Student: The surface this antibody Fv covers is a patch of strands, loops and helix, with exposed phenylalanines among lysines and arginines. It belongs to a DUF370 domain-containing protein from Thermotogota.

Target: MDRVVNVGFESFVVKDRILAVLPVESSAVRRLKQLGMETGKIVNLTFGKRTKAILITNSGHVIFSFLPPKRIIEKLFRN

Starting design: VH: QVQLVQSGAEVKKPGASVKVSCKASGYTFTDYAIHWVRQAPGQGLEWMGYIDPENGATKYNEKFRGKATMTSDTSASTAYMELSSLRSDDTAVYYCARDDEGELFLHYWGQGTTVTVSS VL: DIVMTQSPSTLSASVGDRVTITCKASQDIYNFLAWYQQKPGKAPKLLISDATYLQSGVPSRFSGSGSGTEFTLTISSLQPDDFATYFCQQYFRTPPTFGQGTKLEIK

The predicted pose of the binder on its target:
Amino acid sequence: MDRVVNVGFESFVVKDRILAVLPVESSAVRRLKQLGMETGKIVNLTFGKRTKAILITNSGHVIFSFLPPKRIIEKLFRN
Amino acid sequence: QVQLVQSGAEVKKPGASVKVSCKASGYTFTDYAIHWVRQAPGQGLEWMGYIDPENGATKYNEKFRGKATMTSDTSASTAYMELSSLRSDDTAVYYCARDDEGELFLHYWGQGTTVTVSS
Amino acid sequence: DIVMTQSPSTLSASVGDRVTITCKASQDIYNFLAWYQQKPGKAPKLLISDATYLQSGVPSRFSGSGSGTEFTLTISSLQPDDFATYFCQQYFRTPPTFGQGTKLEIK
Repeated sequence: MDRVVNVGFESFVVKDRILAVLPVESSAVRRLKQLGMETGKIVNLTFGKRTKAILITNSGHVIFSFLPPKRIIEKLFRN
Repeated sequence: QVQLVQSGAEVKKPGASVKVSCKASGYTFTDYAIHWVRQAPGQGLEWMGYIDPENGATKYNEKFRGKATMTSDTSASTAYMELSSLRSDDTAVYYCARDDEGELFLHYWGQGTTVTVSS
Repeated sequence: DIVMTQSPSTLSASVGDRVTITCKASQDIYNFLAWYQQKPGKAPKLLISDATYLQSGVPSRFSGSGSGTEFTLTISSLQPDDFATYFCQQYFRTPPTFGQGTKLEIK
């Protein structure tokens, strides 16, 4: 189904719900992580691996991913 | 360039155990899971499970639970699979393979290790 | 477990022919389907992922199509290097499962 992308093992995210993809090192990430914690909208999809990217959904969820940002972008635009 | 090099062929008696190694090079070992796949003579491919070297997590195909044990040594960039209580129907080629960042298709494969179990 | 069924089991064709191999899944696997090529004595080689996505370095004469439960691998103009056994594999759900294989023989 081209509406979802696999972000590791058996985890999928809905492509058209992704608002932003940021490297974990981005200065904006600190504020976004804080907001996600305050609103209870943290989703950890790292499977115990090191976080490399943060995805922000249009519902305000903050998704932690072990995939590099470039890799996620490739998956989002793959036909 | 990504390479997976497996240990050599093994001949074992029923009841013995065998430990197959898979040495990885050309990439960051802890970034990808190592999967094990079996191919018995005259049969297709069977996924046995994986190990994630970053944290030691494993997932086994239920068929091989208790038969196979998957481990890794990150300092040696090497994954291992031990088969216990060998029977003649464990005779097969065993492959290690690297996934694509948690996708369960297998991009890079080792050359295979033939394990022969005979009385 | 999701059962993958390939047809035909054996296929004979001549160089230059267009060859089609079919793979059916026992339930909807969306596009989470891979194709592999295996030559005697060698490990499988990944050709296609996501049902249609050709891997880097794989000749453009190979293509994949389908979604849901029925998938096709096509070789548009068969070359001598292409005779081998081909496997499909679903990766929607663990355990990932393989088709039984299609042996492609060149006449």

Tutor: Every structure and outcome here is a computed prediction, untested by experiment. HC and LC mark the binder's heavy and light chains, each numbered sequentially rather than by an antibody scheme.

Student: HC Asp52, in CDR-H2, lies against target Lys49 and forms a salt bridge with it. How would HC Asp52 to Ala fare?

Tutor: Likely worse than the start, which remains our working design. No reliable binding pose emerges, plausibly because alanine cannot pair with the lysine's charge.

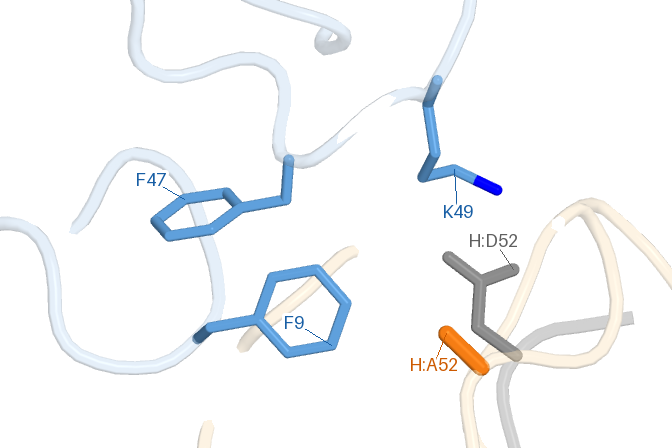
HC Asp52 to Ala, with the old side chain gray, the new one orange, and target Phe9, Phe47 and Lys49 blue. In every panel, a dashed line is a polar contact in that particular model; the text counts only contacts that most of the models share.

Student: Is it worth changing that Lys49 partner, HC Asp52, to Thr, along with LC Thr52 to Tyr, at a CDR-L2 position without steady contact?

Tutor: Probably not; binding is predicted to fall. The mutant cannot be placed with confidence. The missing acid is again a suspect, though either substitution could contribute.

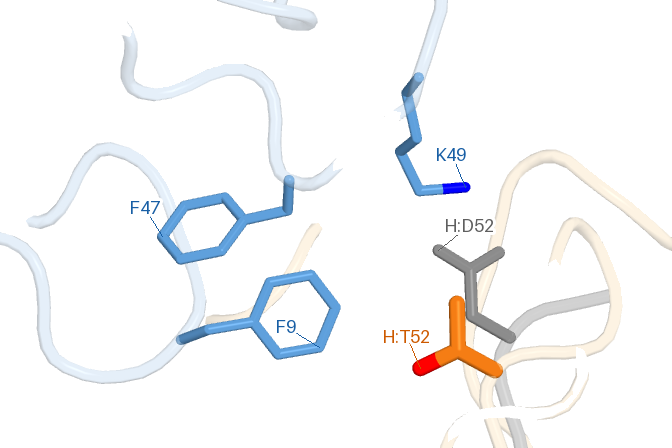
HC Asp52 to Thr beside target Phe9, Phe47 and Lys49.

Student: LC Asn31, in CDR-L1, grazes target Met1. Is LC Asn31 to Val bad news?

Tutor: Neither good nor bad, by the prediction. Valine rests against target Asp2, but a nonpolar group presumably offers an acid little. The working design keeps asparagine.

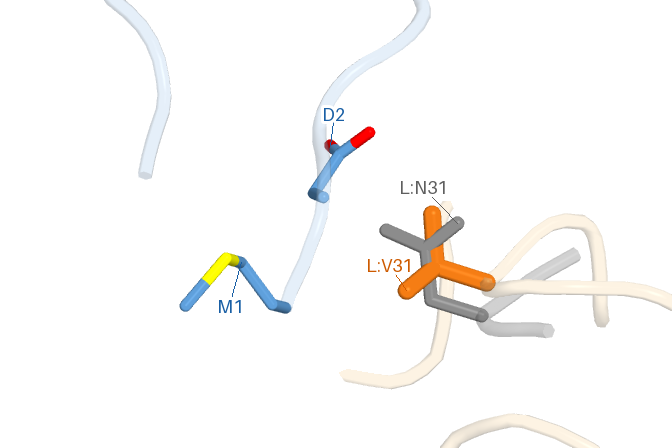
LC Asn31 to Val near target Met1 and Asp2.

Student: How would HC Asp52 to Gly, at the Lys49 bridge, fare with LC Arg93 to Gly, where CDR-L3 brushes target Glu10?

Tutor: Likely worse than the working design, with no dependable pose. Glycines may loosen both loops, but the lost aspartate is common to all three HC 52 mutants.

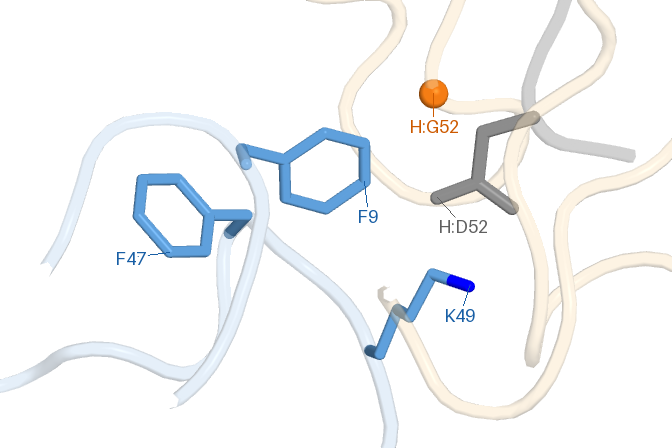
HC Asp52 to Gly beside target Phe9, Phe47 and Lys49.

Student: HC Glu101, in CDR-H3, touches target Leu67 and forms a salt bridge with Arg71. Is HC Glu101 to Tyr worthwhile?

Tutor: Probably, yes. A gain in binding is predicted, and tyrosine joins the working design. It lies against target Phe66, Leu67, Pro68 and Arg71. Covering this largely nonpolar patch with a ring seems to outweigh the lost bridge.

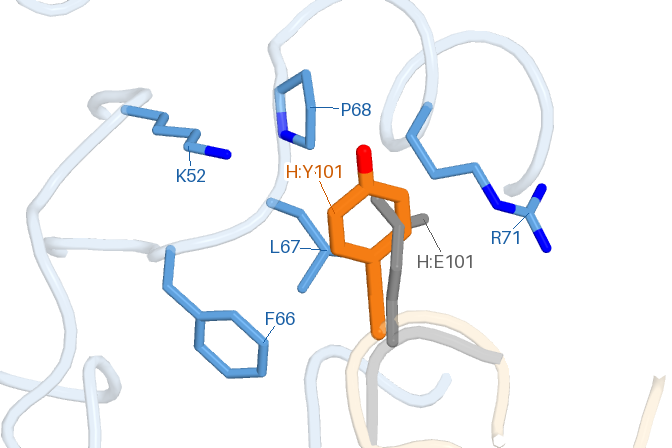
HC Glu101 to Tyr among target Phe66, Leu67, Pro68 and Arg71.

Student: LC Asn31 now grazes target Asp2, and LC Phe92, in CDR-L3, rests on target Phe12. Is LC Asn31 to Lys with LC Phe92 to Leu bad news?

Tutor: No, it's good news for predicted binding, and both carry forward. Leucine still meets Phe12, while the lysine sits near target Lys15, a like charge. These contacts don't explain the gain.

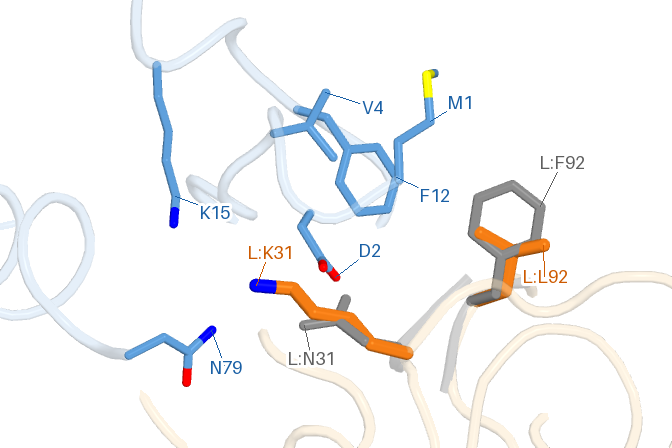
LC Asn31 to Lys and LC Phe92 to Leu, with target Asp2, Phe12 and Lys15.

Student: HC Asp100, in CDR-H3, forms a salt bridge with target Arg71. Were the binder to carry HC Asp100 to Val, how would it do?

Tutor: Likely far worse, and its pose is uncertain. With tyrosine at HC 101, this aspartate supplies the binder's only salt bridge to Arg71, which may make it costly to lose.

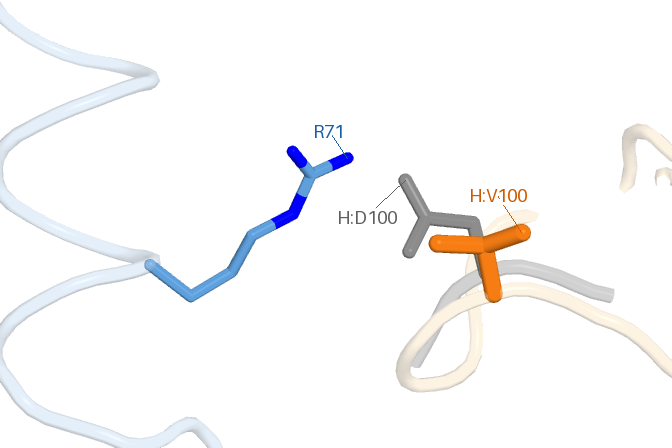
HC Asp100 to Val beside target Arg71.

Student: Nearby, HC Glu103 touches target Asn6 and pairs with Lys75. Is HC Glu103 to Thr worth trying with HC Asp100 to Thr, at the Arg71 bridge?

Tutor: Probably not; predicted binding falls steeply, with no trustworthy pose. Removing two acids that face positive charges is the likely cause, though their shares can't be separated.

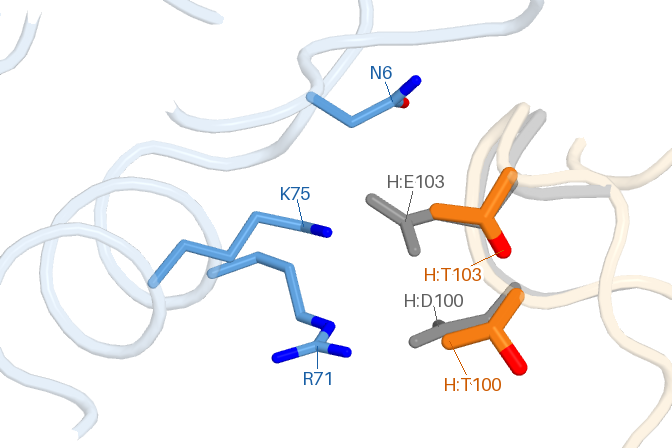
HC Glu103 to Thr and HC Asp100 to Thr, overlaid on the earlier design's pose, with target Asn6, Arg71 and Lys75.

Student: LC Tyr91, in CDR-L3, has no consistent contact with the target. Does LC Tyr91 to His hurt?

Tutor: No, it is predicted to help, and it enters the working design. Histidine makes no steady contact either, but HC Glu103 gains a hydrogen bond to target Asn6. The benefit may be indirect, through how CDR-H3 sits.

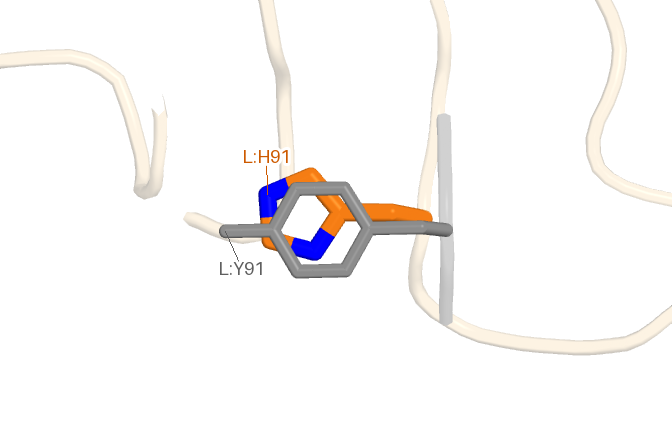
LC Tyr91 to His, with no target residue close enough to draw.

Student: HC Glu54, in CDR-H2, lies along target Lys49, pairs with its charge and hydrogen-bonds to the Arg50 backbone. How would HC Glu54 to Phe compare?

Tutor: Likely worse. The ring touches target Gly48 and Lys49 but makes neither polar link. HC Ala33 also loses its packing against target Phe9, HC Asp52 its packing against Lys49, and HC Asn55 its bond to Phe47, suggesting that the bulk disturbs the fit.

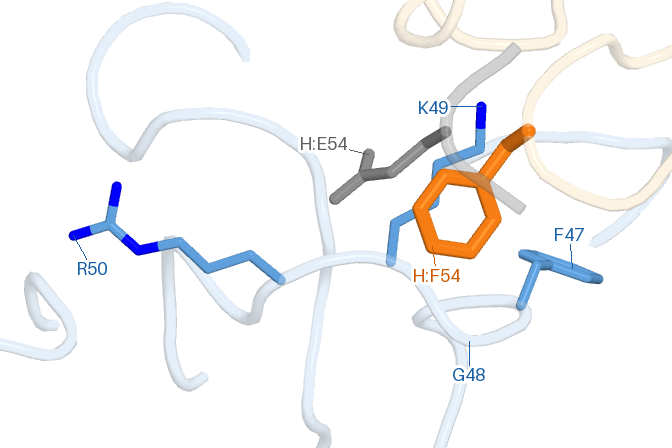
HC Glu54 to Phe beside target Phe47, Gly48, Lys49 and Arg50.

Student: LC Leu92 now only skims target Glu10 and Phe12. Is it worth returning LC Leu92 to Phe?

Tutor: Not for binding; no change is expected, so leucine stays. The ring settles against Phe12 again. Since either residue serves here, the earlier paired gain may owe more to LC Lys31.

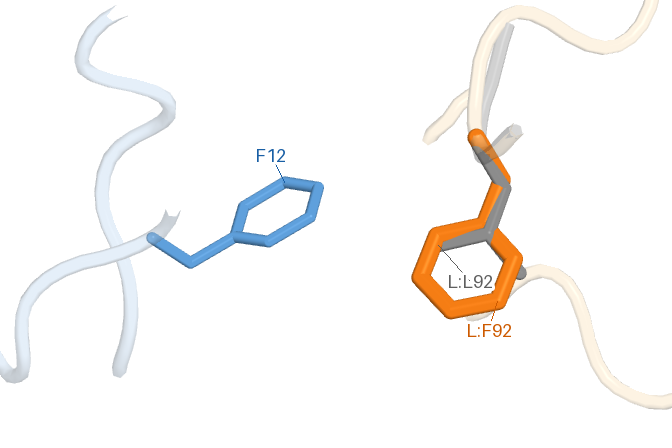
LC Leu92 to Phe beside target Phe12.

Student: HC Gly102, in CDR-H3, shares a backbone-to-backbone hydrogen bond with target Phe9. Is HC Gly102 to Ser bad news?

Tutor: Yes, very bad news for predicted binding. The bond survives, and serine touches target Gly8, Phe9 and Phe66, but HC Ala33 loses its contact with Phe9 and HC Glu103 its hydrogen bond to Asn6. Even a small side chain may wedge the surfaces apart.

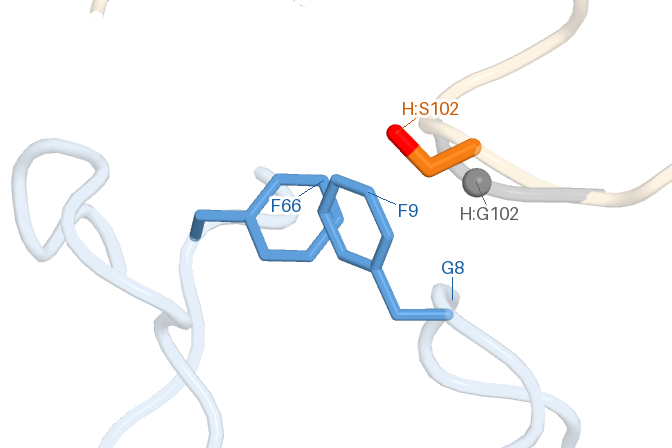
HC Gly102 to Ser among target Gly8, Phe9 and Phe66.

Student: In the working design, LC Lys31 now touches target Asp2 and forms a salt bridge there, as HC Asp52 does with Lys49. How would HC Asp52 to Gln with LC Lys31 to Tyr fare?

Tutor: Likely far worse. Glutamine lies against target Phe9, and tyrosine hydrogen-bonds to the backbone of target Val4. These neutral contacts apparently cannot replace the two salt bridges.

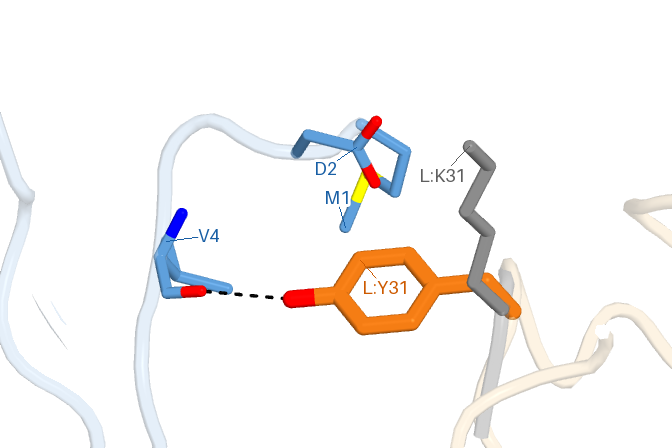
LC Lys31 to Tyr near target Met1, Asp2 and Val4.

Student: Back at the bridge to target Arg71, is HC Asp100 to Tyr worth it?

Tutor: Probably not; binding is predicted to fall. Tyrosine hydrogen-bonds to target Glu74 instead, and HC Ala33 loses its contact with Phe9. The new bond might explain why this costs less than valine, but the position seems to prefer an acid.

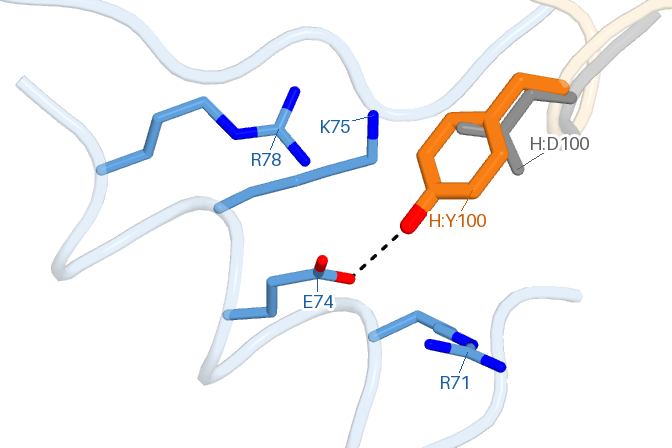
HC Asp100 to Tyr near target Arg71, Glu74, Lys75 and Arg78.

Student: Neither HC Phe105 nor HC His107, both in CDR-H3, holds a steady contact. Is HC Phe105 to Tyr with HC His107 to Gln harmful?

Tutor: No, predicted binding improves, and both are kept. Tyrosine hydrogen-bonds to target Arg71, while glutamine has no regular partner on the target. The added hydroxyl is a plausible reason, but neither substitution is tested alone.

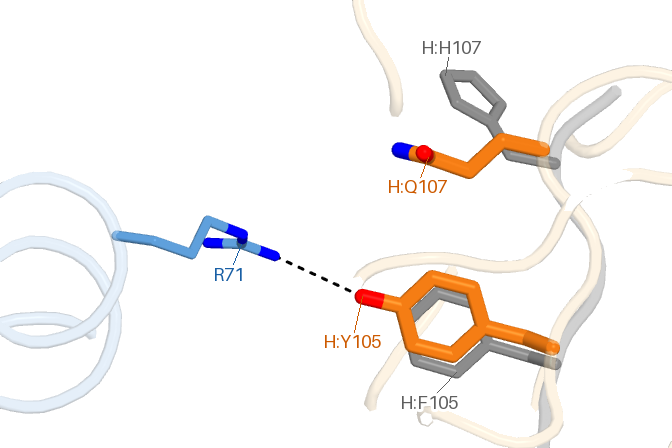
HC Phe105 to Tyr and HC His107 to Gln, with target Arg71.

Student: HC Ala33, in CDR-H1, sits against target Phe9. How would the binder do with HC Ala33 to Asp?

Tutor: Likely far worse, with no convincing pose. Pressing a carboxylate against a nonpolar ring probably strips away its water without supplying a partner.

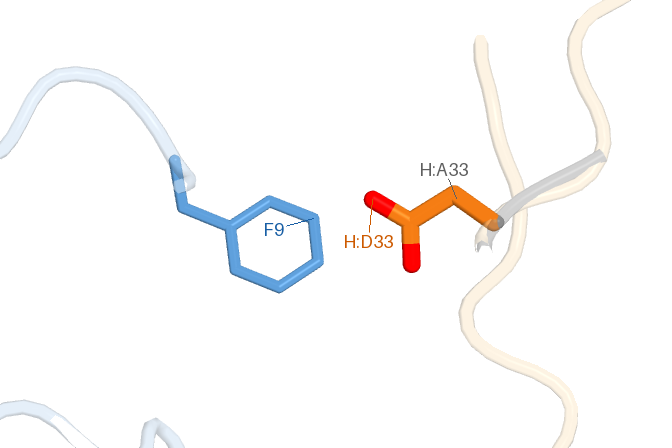
HC Ala33 to Asp, overlaid on the earlier design's pose, beside target Phe9.

Student: HC Asn55, in CDR-H2, hydrogen-bonds to the backbone of target Phe47, and HC Tyr101 covers the patch around target Leu67. Is HC Asn55 to Asp with HC Tyr101 to Glu worthwhile?

Tutor: Probably not; a large loss is predicted. Aspartate only grazes Phe47. Glutamate touches Leu67 and regains the Arg71 bridge but gives up Phe66 and Pro68. Elsewhere, HC Asp31 and HC Glu54 lose their bridges to target Lys52 and Lys49, and HC Asp52 no longer lies against Lys49. Added negative charge apparently cannot replace a ring and a hydrogen-bond donor.

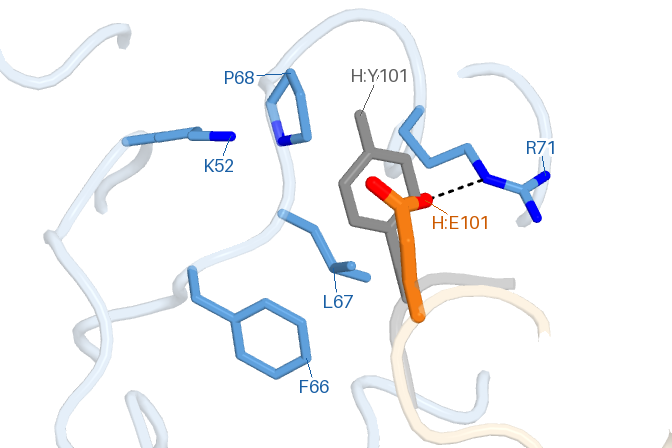
HC Tyr101 to Glu among target Lys52, Phe66, Leu67, Pro68 and Arg71.

Student: HC Tyr50, in CDR-H2, leans on target Phe9. Is HC Tyr50 to Gly bad news alongside HC Asn55 to Asp, at the bond to Phe47?

Tutor: Yes, predicted binding is far worse, and the pose is unresolved. Glycine probably leaves Phe9 partly uncovered, and aspartate lacks asparagine's donor group. Both mutants with HC Asp55 do badly, but neither isolates it.

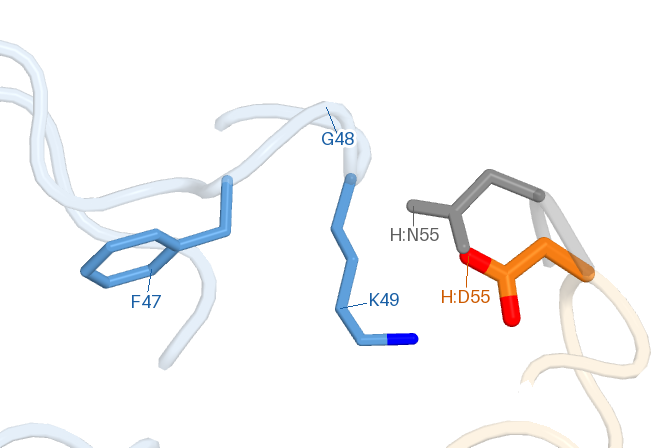
HC Asn55 to Asp beside target Phe47, Gly48 and Lys49.

Student: Which design comes out best overall?

Tutor: The one carrying HC Tyr101, Tyr105 and Gln107 with LC Lys31, His91 and Leu92. It is predicted to bind far better than the start, and its interface is modelled with confidence.

Its sequence: VH: QVQLVQSGAEVKKPGASVKVSCKASGYTFTDYAIHWVRQAPGQGLEWMGYIDPENGATKYNEKFRGKATMTSDTSASTAYMELSSLRSDDTAVYYCARDDYGELYLQYWGQGTTVTVSS VL: DIVMTQSPSTLSASVGDRVTITCKASQDIYKFLAWYQQKPGKAPKLLISDATYLQSGVPSRFSGSGSGTEFTLTISSLQPDDFATYFCQQHLRTPPTFGQGTKLEIK

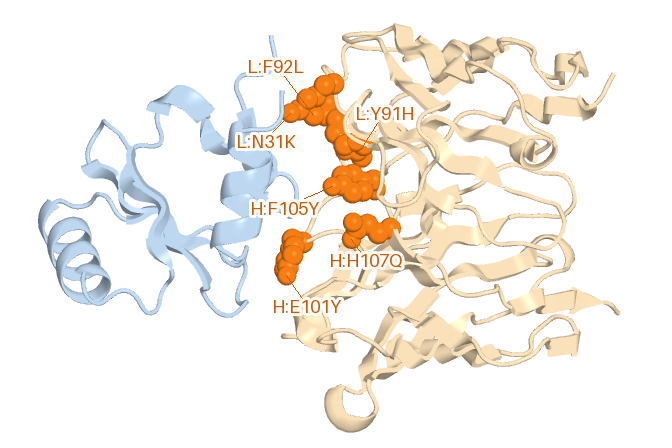
The whole final complex, with the target pale blue, the binder pale orange and side chains that differ from the start as orange spheres.

Student: So what does this target want from a binder?

Tutor: The predictions favor acids placed at its positive charges, most clearly HC Asp52 and Glu54 at target Lys49, and HC Asp100 at Arg71. Other salt bridges, not tested singly, join HC Asp31 to target Lys52, HC Glu103 to Lys75, LC Asp50 to Arg78 and LC Lys31 to Asp2.

Between the charges, they favor an aromatic ring at HC 101 over target Phe66, Leu67 and Pro68, glycine at HC 102 where the backbones meet, and a small nonpolar residue at HC 33 against target Phe9. Paired substitutions give weaker support to HC Tyr50 on that same ring and to hydrogen bonds from HC Asn55 and Tyr105. Histidine is favored at LC 91 without steady contact, and LC 92 accepts leucine or phenylalanine.

They argue against neutralizing the acids at HC 52, 54 and 100, adding a side chain at HC 102, or putting an acid against target Phe9.